Mutating a minibinder against DNA-binding protein HU from Thermus thermophilus

Target sequence: AAKKTVTKADLVDQVAQATGLKKKDVKAMVDALLAKVEEALANGSKVQLTGFGTFEVRKRKARTGVKPGTKEKIKIPATQYPAFKPGKALKDKVKK

Starting binder sequence: MKKIEKFTKAYEKGKIKSIKEAARLFKEAMKEFKKELEKAKKNGASKKEIEKIIMKALTVLANMLFFVLEKKYPEAMKEFVNANQ

Predicted structure:
Amino acid sequence: AAKKTVTKADLVDQVAQATGLKKKDVKAMVDALLAKVEEALANGSKVQLTGFGTFEVRKRKARTGVKPGTKEKIKIPATQYPAFKPGKALKDKVKK
Amino acid sequence: MKKIEKFTKAYEKGKIKSIKEAARLFKEAMKEFKKELEKAKKNGASKKEIEKIIMKALTVLANMLFFVLEKKYPEAMKEFVNANQ
């Protein structure tokens, strides 16, 4: 498996190189996308990007855990976290 | 918004074969987005109407980013998808 972490900067560079657009402009577009996703998730909305996937907030159920540094059992309350669900088209691309 | 929809449909159907082709279609879509956004603002379009235009452009961007990821970093693409399923 590949060991390289592909960064936002890597993708910005590749899009700028391919299109001839300035890196600054491509980065601004990427930042705007991420800002829109963050805003929507903070407001409890999903972000469905056709052909790509859906950003959403998911919930973890309450559970029993162990207090750090002890053997004492505690209840861990339900939590929410952001997640991305790849769409069918995207999943199909990686299988091929 | 013909150019924006052209890119999205071609991407979804797997008809884009190279980064050079993707880049050409992406640039056409972005030029159309700029024109449509400027026109909407000049015509006093509502916030909701402007948001729809922006979201379509951001969808094209996301598709372009993942096309690049697929073509240039295929192992990272596989790991990203697997980690989210």
């Amino acid at each position: 498996a590949a060991k390289k972490t592909v960064t936002k900067a890597d993708l910005v560079d590749q899009v700028a190189q391919a299109t001839g657009l300035k890196k600054k402009d491509v980065k601004a577009m990427v930042d705007a996308l991420l800002a829109k996703v963050e805003e929507a998730l903070a407001n409890g909305s999903k972000v469905q990007l056709t052909g790509f996937g859906t950003f959403e907030v998911r919930k973890r159920k309450a559970r029993t855990g162990v207090k750090p540094g002890t053997k004492e059992k505690i209840k861990i309350p339900a939590t929410q976290y952001p997640a991305f669900k790849p769409g069918k088209a995207l999943k199909d691309k990686v299988k091929k | 918004m013909k150019k924006i929809e052209k890119f999205t449909k071609a991407y979804e159907k797997g008809k884009i074969k190279s980064i050079k082709e993707a880049a050409r279609l992406f640039k056409e879509a972005m030029k159309e987005f700029k024109k449509e956004l400027e026109k909407a603002k000049k015509n006093g379009a509502s916030k909701k109407e402007i948001e729809k235009i922006i979201m379509k452009a951001l969808t094209v961007l996301a598709n372009m980013l993942f096309f690049v990821l697929e073509k240039k970093y295929p192992e990272a693409m596989k790991e990203f998808v697997n980690a989210n399923q």

All structures here are computed, so every effect on binding is a prediction rather than a measurement.

1. Is alanine in place of binder Leu69 likely to harm binding? The leucine, in helix 3, rests against target Val6 and Leu11. Prediction: No, likely beneficial, and the mutation is kept. Ala69 only grazes target Leu11, but binder Leu65 now meets that residue, and binder Asn63 hydrogen-bonds to the target's Thr50 backbone. A smaller side chain may let the helix settle better.

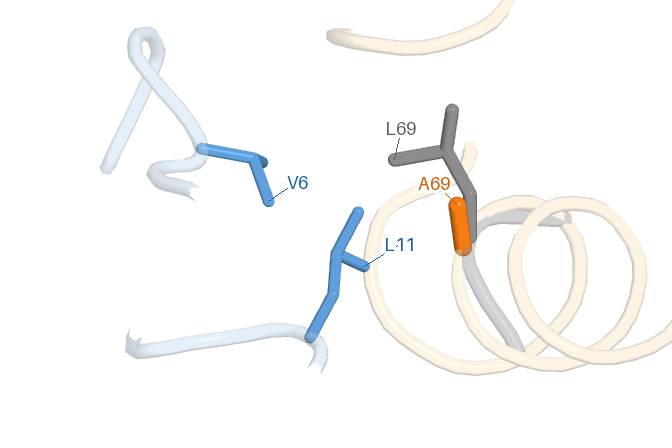
Alanine (orange) in place of Leu69 (gray), with target Val6 and Leu11 (blue). The close-ups each come from a single predicted structure, whose polar contacts are dashed; a bond that most other predictions lack is treated as absent in the text.

2. Do glutamine in place of Asn63 and leucine in place of Met64 weaken or strengthen the association? In helix 3, Asn63 bonds to the target's Thr50 backbone and Met64 touches target Val15. Prediction: Neither, so the best design so far stands. Both contacts survive, probably because each replacement has similar chemistry.

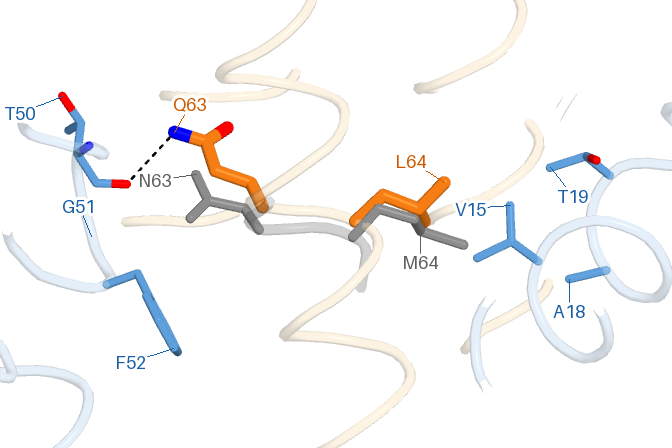
Glutamine and leucine in place of Asn63 and Met64, near target Val15 and Thr50.

3. Would arginine in place of Lys27 and isoleucine in place of Lys72 hurt how the binder sticks? Lys27 (helix 2) hydrogen-bonds to the target's Thr19 backbone, and Lys72 (helix 3) touches target Gln14. Prediction: No, likely no real effect, and neither is kept. Arginine preserves the bond, and isoleucine apparently stands in for lysine's hydrocarbon stem.

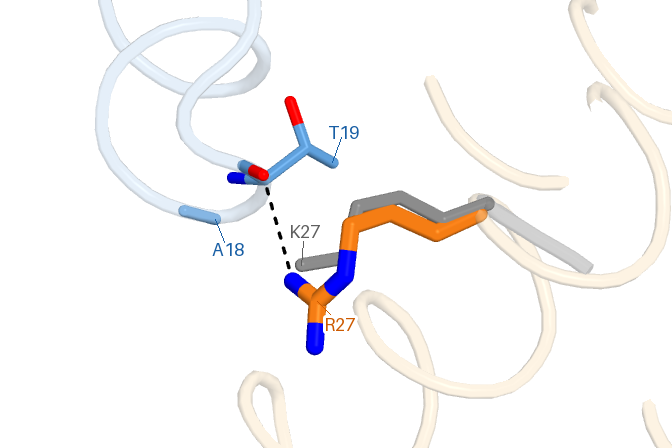
Arginine in place of Lys27, beside target Ala18 and Thr19.

4. Are phenylalanine in place of Tyr11 and arginine in place of Asn63 likely to harm binding? Tyr11 (helix 1) touches target Gly51, and Asn63 bonds to target Thr50. Prediction: No, likely neutral, and both are dropped. Phe11 finds no lasting partner, while Arg63 retains the backbone bond, suggesting that several hydrogen-bond donors can serve there.

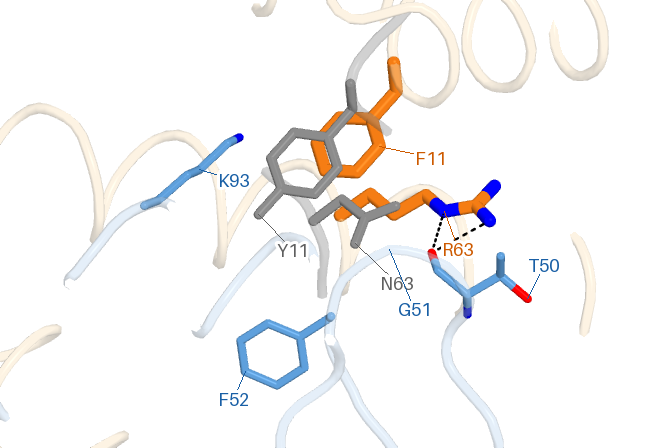
Phenylalanine and arginine in place of Tyr11 and Asn63, near target Thr50 and Gly51.

5. Does a variant with phenylalanine in place of Ile19, leucine in place of Phe66, and tyrosines in place of Glu51 and Phe80 weaken or strengthen the association? Ile19 grazes target Ala18, Glu51 forms a salt bridge with target Lys36, and the binder's Phe66 and Phe80 meet target Phe52 and Phe84, respectively. Prediction: Weakens it greatly, and the variant is discarded. Phe19 and Leu66 make nonpolar contacts, but the bridge disappears and Tyr80 scarcely reaches target Phe84. Either loss could contribute.

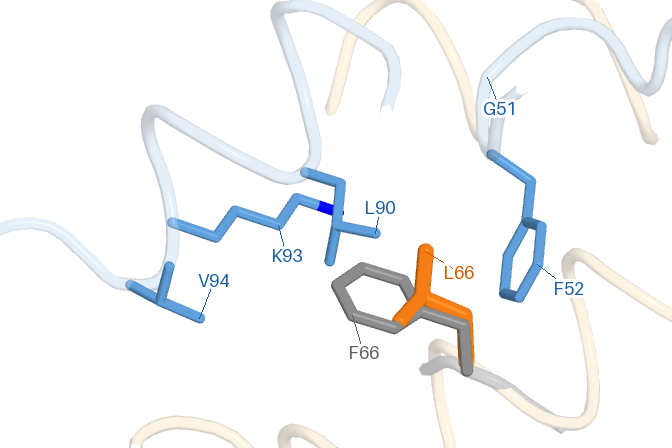
Leucine in place of Phe66, near target Phe52 and Leu90.

6. Would tryptophan in place of Glu51, glutamate in place of Met55, glutamine in place of Lys72 and leucine in place of Asn84 hurt binding? Glu51 pairs with target Lys36, which Met55 brushes; Lys72 touches target Gln14, and Asn84 (helix 4) touches target Phe84 and Pro86. Prediction: Yes, it is expected to hurt, so none is kept. Glu55 and Gln72 gain hydrogen bonds to target Gln48 and Gln14, but Leu84 loses target Pro86. Trp51 lies against target Lys36 without balancing its charge, a plausible cost.

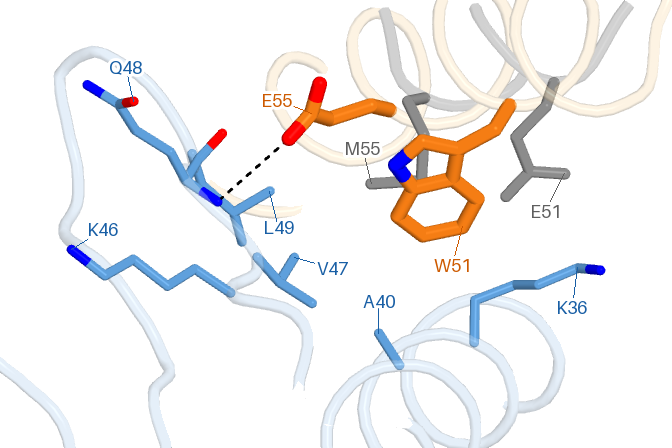
Tryptophan and glutamate in place of Glu51 and Met55, near target Lys36 and Gln48.

7. Are methionine in place of Leu58 and glutamate in place of Asn84 likely to harm binding? Leu58 (helix 3) meets target Leu33 and Lys36, and Asn84 meets target Phe84 and Pro86. Prediction: No, likely neutral, and neither is retained. Met58 covers target Ala32 and Leu33, while Glu84 disengages, suggesting that the contacts at position 84 are dispensable.

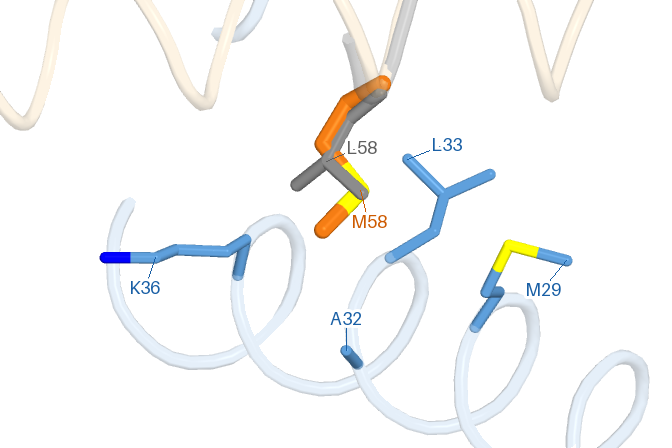
Methionine in place of Leu58, near target Ala32, Leu33 and Lys36.

8. Does asparagine in place of Lys72 weaken or strengthen the association? The lysine lies along target Gln14. Prediction: Does neither, and the best design so far is unchanged. Asn72 hydrogen-bonds to that glutamine, apparently an even trade for the lost packing.

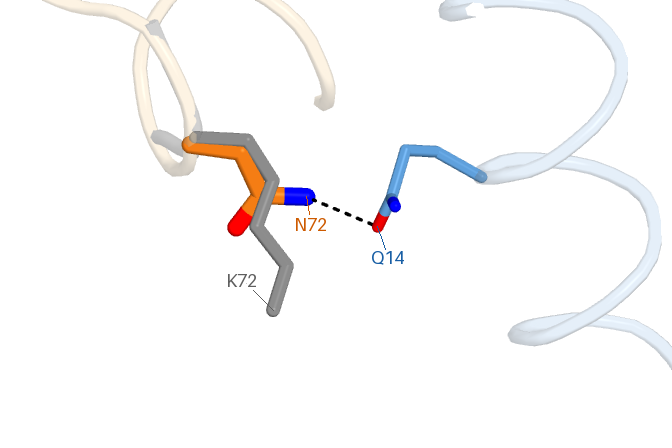
Asparagine in place of Lys72, beside target Gln14.

9. Would aspartate in place of Glu75 hurt how the binder sticks? This helix 4 residue has no lasting partner on the target. Prediction: No, likely no real effect, and it is not kept. Asp75 also stays clear and carries the same charge, which probably explains the tolerance.

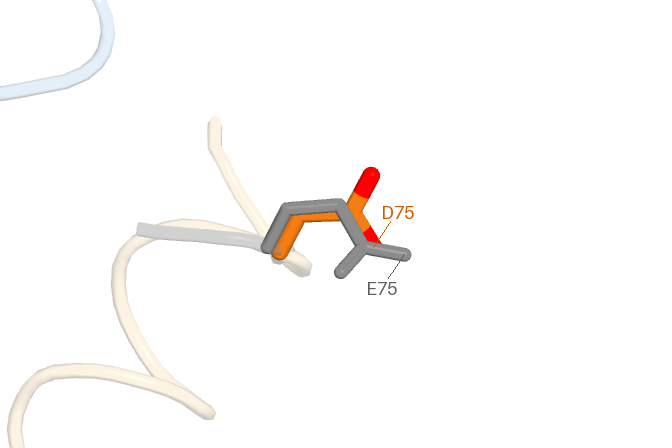
Aspartate in place of Glu75, with no target residue close enough to show.

10. Is threonine in place of Ala23 likely to harm binding? The alanine, in helix 2, sits against target Ala18 and Thr19. Prediction: No, likely neutral, so alanine stays. Thr23 adds a hydrogen bond to the target's Ala18 backbone, which may only repay the cost of taking its hydroxyl out of water.

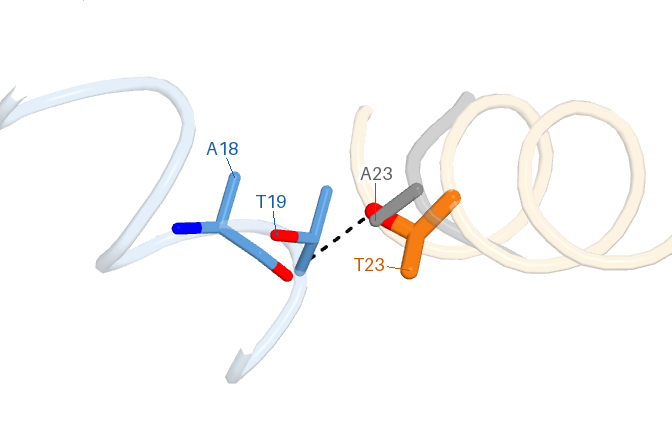
Threonine in place of Ala23, beside target Ala18 and Thr19.

11. Do proline in place of Ala62 and valine in place of Phe66 weaken or strengthen the association? In helix 3, Ala62 skims target Leu33 and Leu49, and Phe66 meets target Phe52. Prediction: Neither, and both are set aside. Pro62 contacts target Leu33 and Phe52, and Val66 contacts target Phe52, Leu90 and Lys93. The added packing may offset proline's tendency to strain a helix.

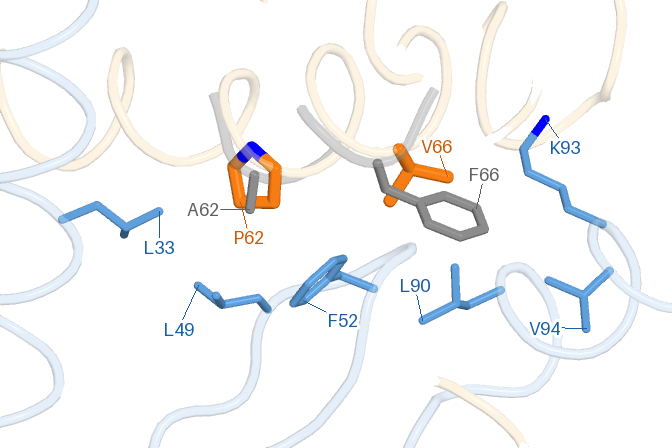
Proline and valine in place of Ala62 and Phe66, near target Leu33, Phe52 and Leu90.

12. Would isoleucine in place of Thr59 and valine in place of Phe66 hurt binding? Thr59 (helix 3) touches target Leu49 and Thr50, and Phe66 touches target Phe52. Prediction: No, they should help slightly, and both carry forward. Val66 still meets target Phe52, and Ile59 keeps only target Leu49. Isoleucine may suit that nonpolar neighbor better, though its effect is not isolated.

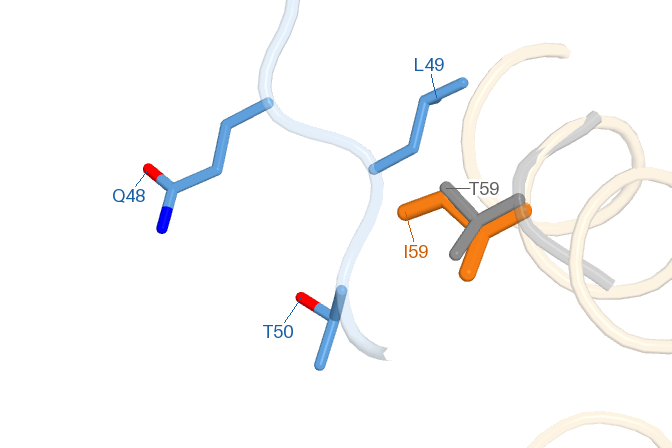
Isoleucine in place of Thr59, beside target Leu49 and Thr50.

13. Are isoleucine in place of Glu12, lysine in place of Glu38, phenylalanine in place of Val66 and leucine in place of Ala69 likely to harm binding? Glu12 (helix 1) touches target Thr50, Glu38 is off the interface, Val66 meets target Phe52, and Ala69 grazes target Leu11. Prediction: Yes, likely slightly harmful, so none is kept. Ile12, Phe66 and Leu69 all add contacts, but binder Glu70 loses its salt bridge to target Lys93. Restored bulk at position 69 may be responsible, in line with variant 1.

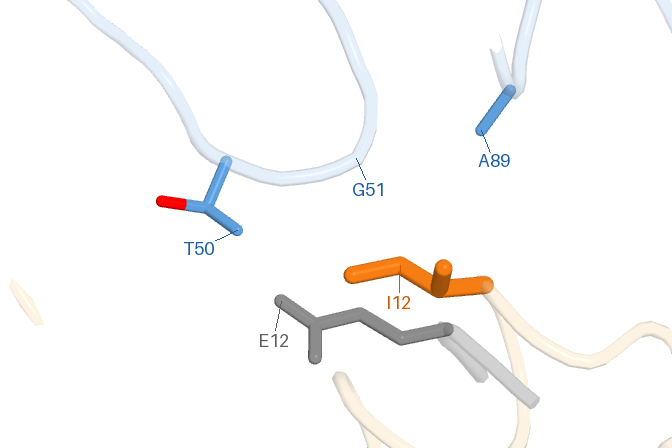
Isoleucine in place of Glu12, near target Thr50 and Gly51.

14. Do tyrosine in place of Ile19, methionine in place of Phe26, valine in place of Leu58 and leucine in place of Asn84 weaken or strengthen the association? In helix 2, Ile19 touches target Ala18, and Phe26 covers target Thr19, Leu21 and Met29. Binder Leu58 meets target Leu33 and Lys36, and Asn84 meets target Phe84 and Pro86. Prediction: They weaken it greatly and are discarded. No reliable bound arrangement emerges, so contacts cannot explain the result, though trimming Phe26 and Leu58 could remove important packing.

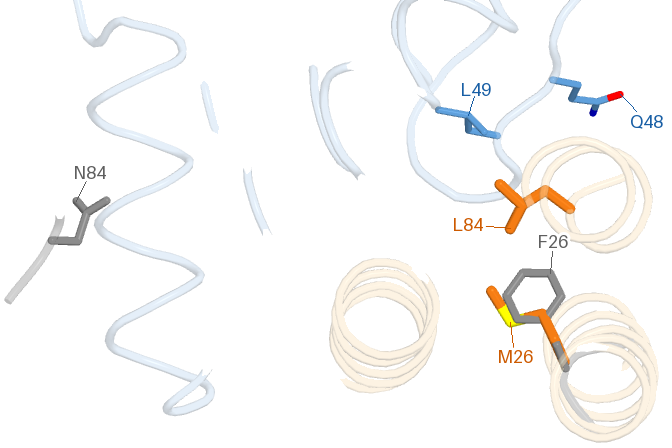
Methionine and leucine in place of Phe26 and Asn84, with the old binder overlaid on the new pose and target Gln48 and Leu49 drawn.

15. Would isoleucine in place of Glu12, threonine in place of Ile59, phenylalanine in place of Val66 and alanine in place of Met77 hurt binding? The first three old residues touch target Thr50, Leu49 and Phe52, respectively, and Met77 (helix 4) touches target Leu90 and Val94. Prediction: No, they should help greatly, and all carry forward. Ile12 adds target Gly51, Thr59 regains target Thr50, and Phe66 spans target Phe52, Leu90 and Val94. Ala77 hardly reaches the target but may make room for that ring. Variant 13 also has Ile12 and Phe66, so their value seems to depend on their neighbors.

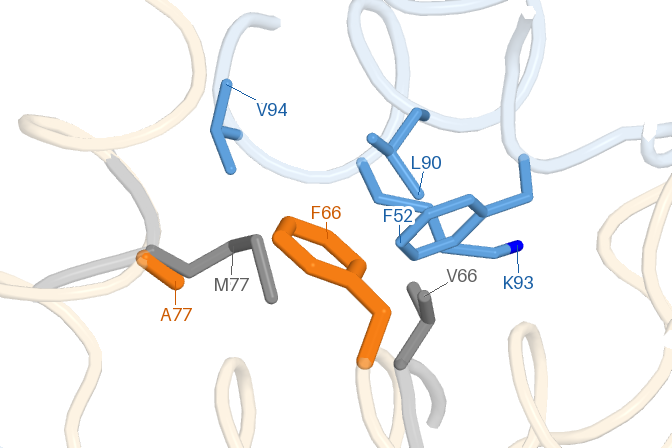
Phenylalanine and alanine in place of Val66 and Met77, near target Phe52, Leu90 and Val94.

16. Are histidine in place of Ala23, valine in place of Tyr73, leucine in place of Val81 and tyrosine in place of Asn84 likely to harm binding? Ala23 meets target Ala18 and Thr19, and Tyr73, in a loop, covers target Val6, Asp10, Leu11 and Gln14. In helix 4, Val81 and Asn84 together cover target Phe84, Pro86, Leu90, Lys91 and Val94. Prediction: Yes, likely very harmful, and all are dropped. The modeled complex is too uncertain to read contacts from. Losing the Tyr73 ring or crowding snug sites are possible causes.

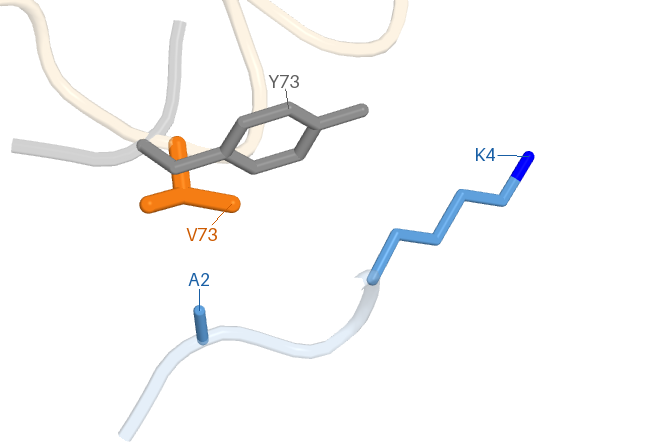
Valine in place of Tyr73, with the old binder overlaid on the new pose and target Ala2 and Lys4 drawn.

17. Do phenylalanine in place of Tyr11 and asparagine in place of Lys72 weaken or strengthen the association? Tyr11 now touches target Lys93 and bonds to it through its own backbone, while Lys72 lies along target Gln14. Prediction: They strengthen it, and both are kept. Phe11 retains those contacts and adds target Leu90, and Asn72 hydrogen-bonds to target Gln14. These mutations appear in neutral variants 4 and 8, so the intervening changes may give Phe11 a more suitable nonpolar setting.

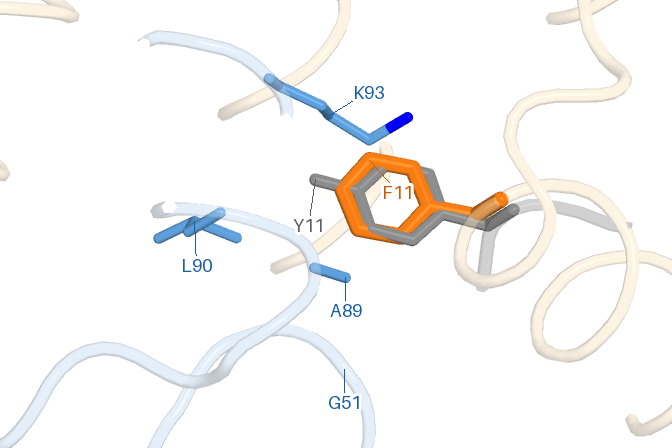
Phenylalanine in place of Tyr11, near target Leu90 and Lys93.

18. Would glutamate in place of Ile12, arginine in place of Lys27, aspartate in place of Glu51 and isoleucine in place of Val68 hurt binding? Ile12 touches target Thr50 and Gly51, Lys27 touches target Thr19, Glu51 pairs with target Lys36, and Val68 meets target Gln14 and Val15. Prediction: No, likely no real effect, and none is adopted. Asp51 preserves the salt bridge, and Arg27 bonds to the target's Thr19 backbone, perhaps offsetting reduced packing by Glu12 and Ile68.

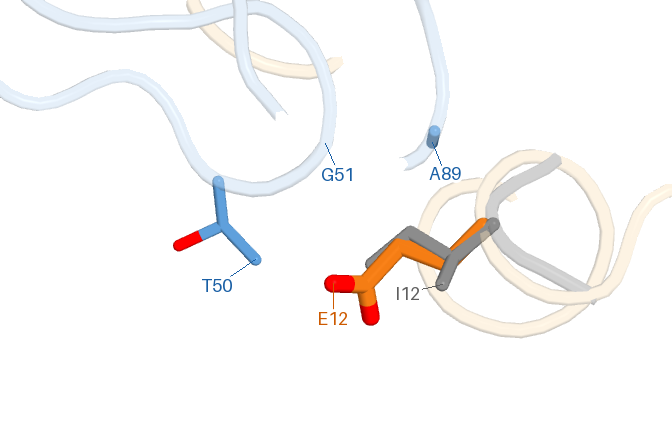
Glutamate in place of Ile12, near target Thr50 and Gly51.

The best design overall is variant 17, predicted to bind far better than the starting binder. It differs from the start by Phe11, Ile12, Ala69, Asn72 and Ala77.

Final binder sequence: MKKIEKFTKAFIKGKIKSIKEAARLFKEAMKEFKKELEKAKKNGASKKEIEKIIMKALTVLANMLFFVAEKNYPEAAKEFVNANQ

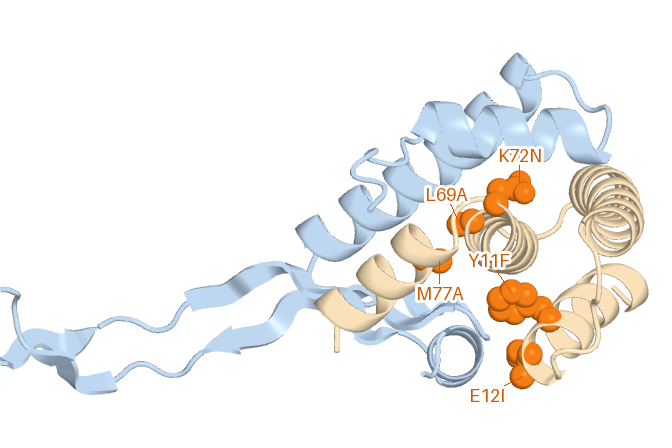
The final complex, with the target pale blue, the binder pale orange and side chains that differ from the start as orange spheres.

What does this target want from a binder? The predictions favor a broad nonpolar face centered on helix 3, where binder Leu58, Leu61 and Leu65 cover target Leu11, Met29, Val30 and Leu33. Binder Phe11, Phe66, Phe80 and Val81 share the patch around target Phe52, Phe84, Leu90 and Val94. Rings also sit at binder Phe26, against target Leu21, and binder Tyr73, against target Val6. Small side chains are favored at binder position 69 and, alongside Phe66, probably at 77.

Among polar contacts, the predictions favor an acid at binder position 51 for target Lys36 and a hydrogen-bond donor at 63 for the target's Thr50 backbone, while 72 accepts several side chains. Extra hydrogen bonds alone bring no clear gain. The predictions argue against removing the acid at 51, shrinking Phe26, Leu58 or Tyr73, or adding much bulk at 23 and 81, although each of these warnings comes from mutations made in combination.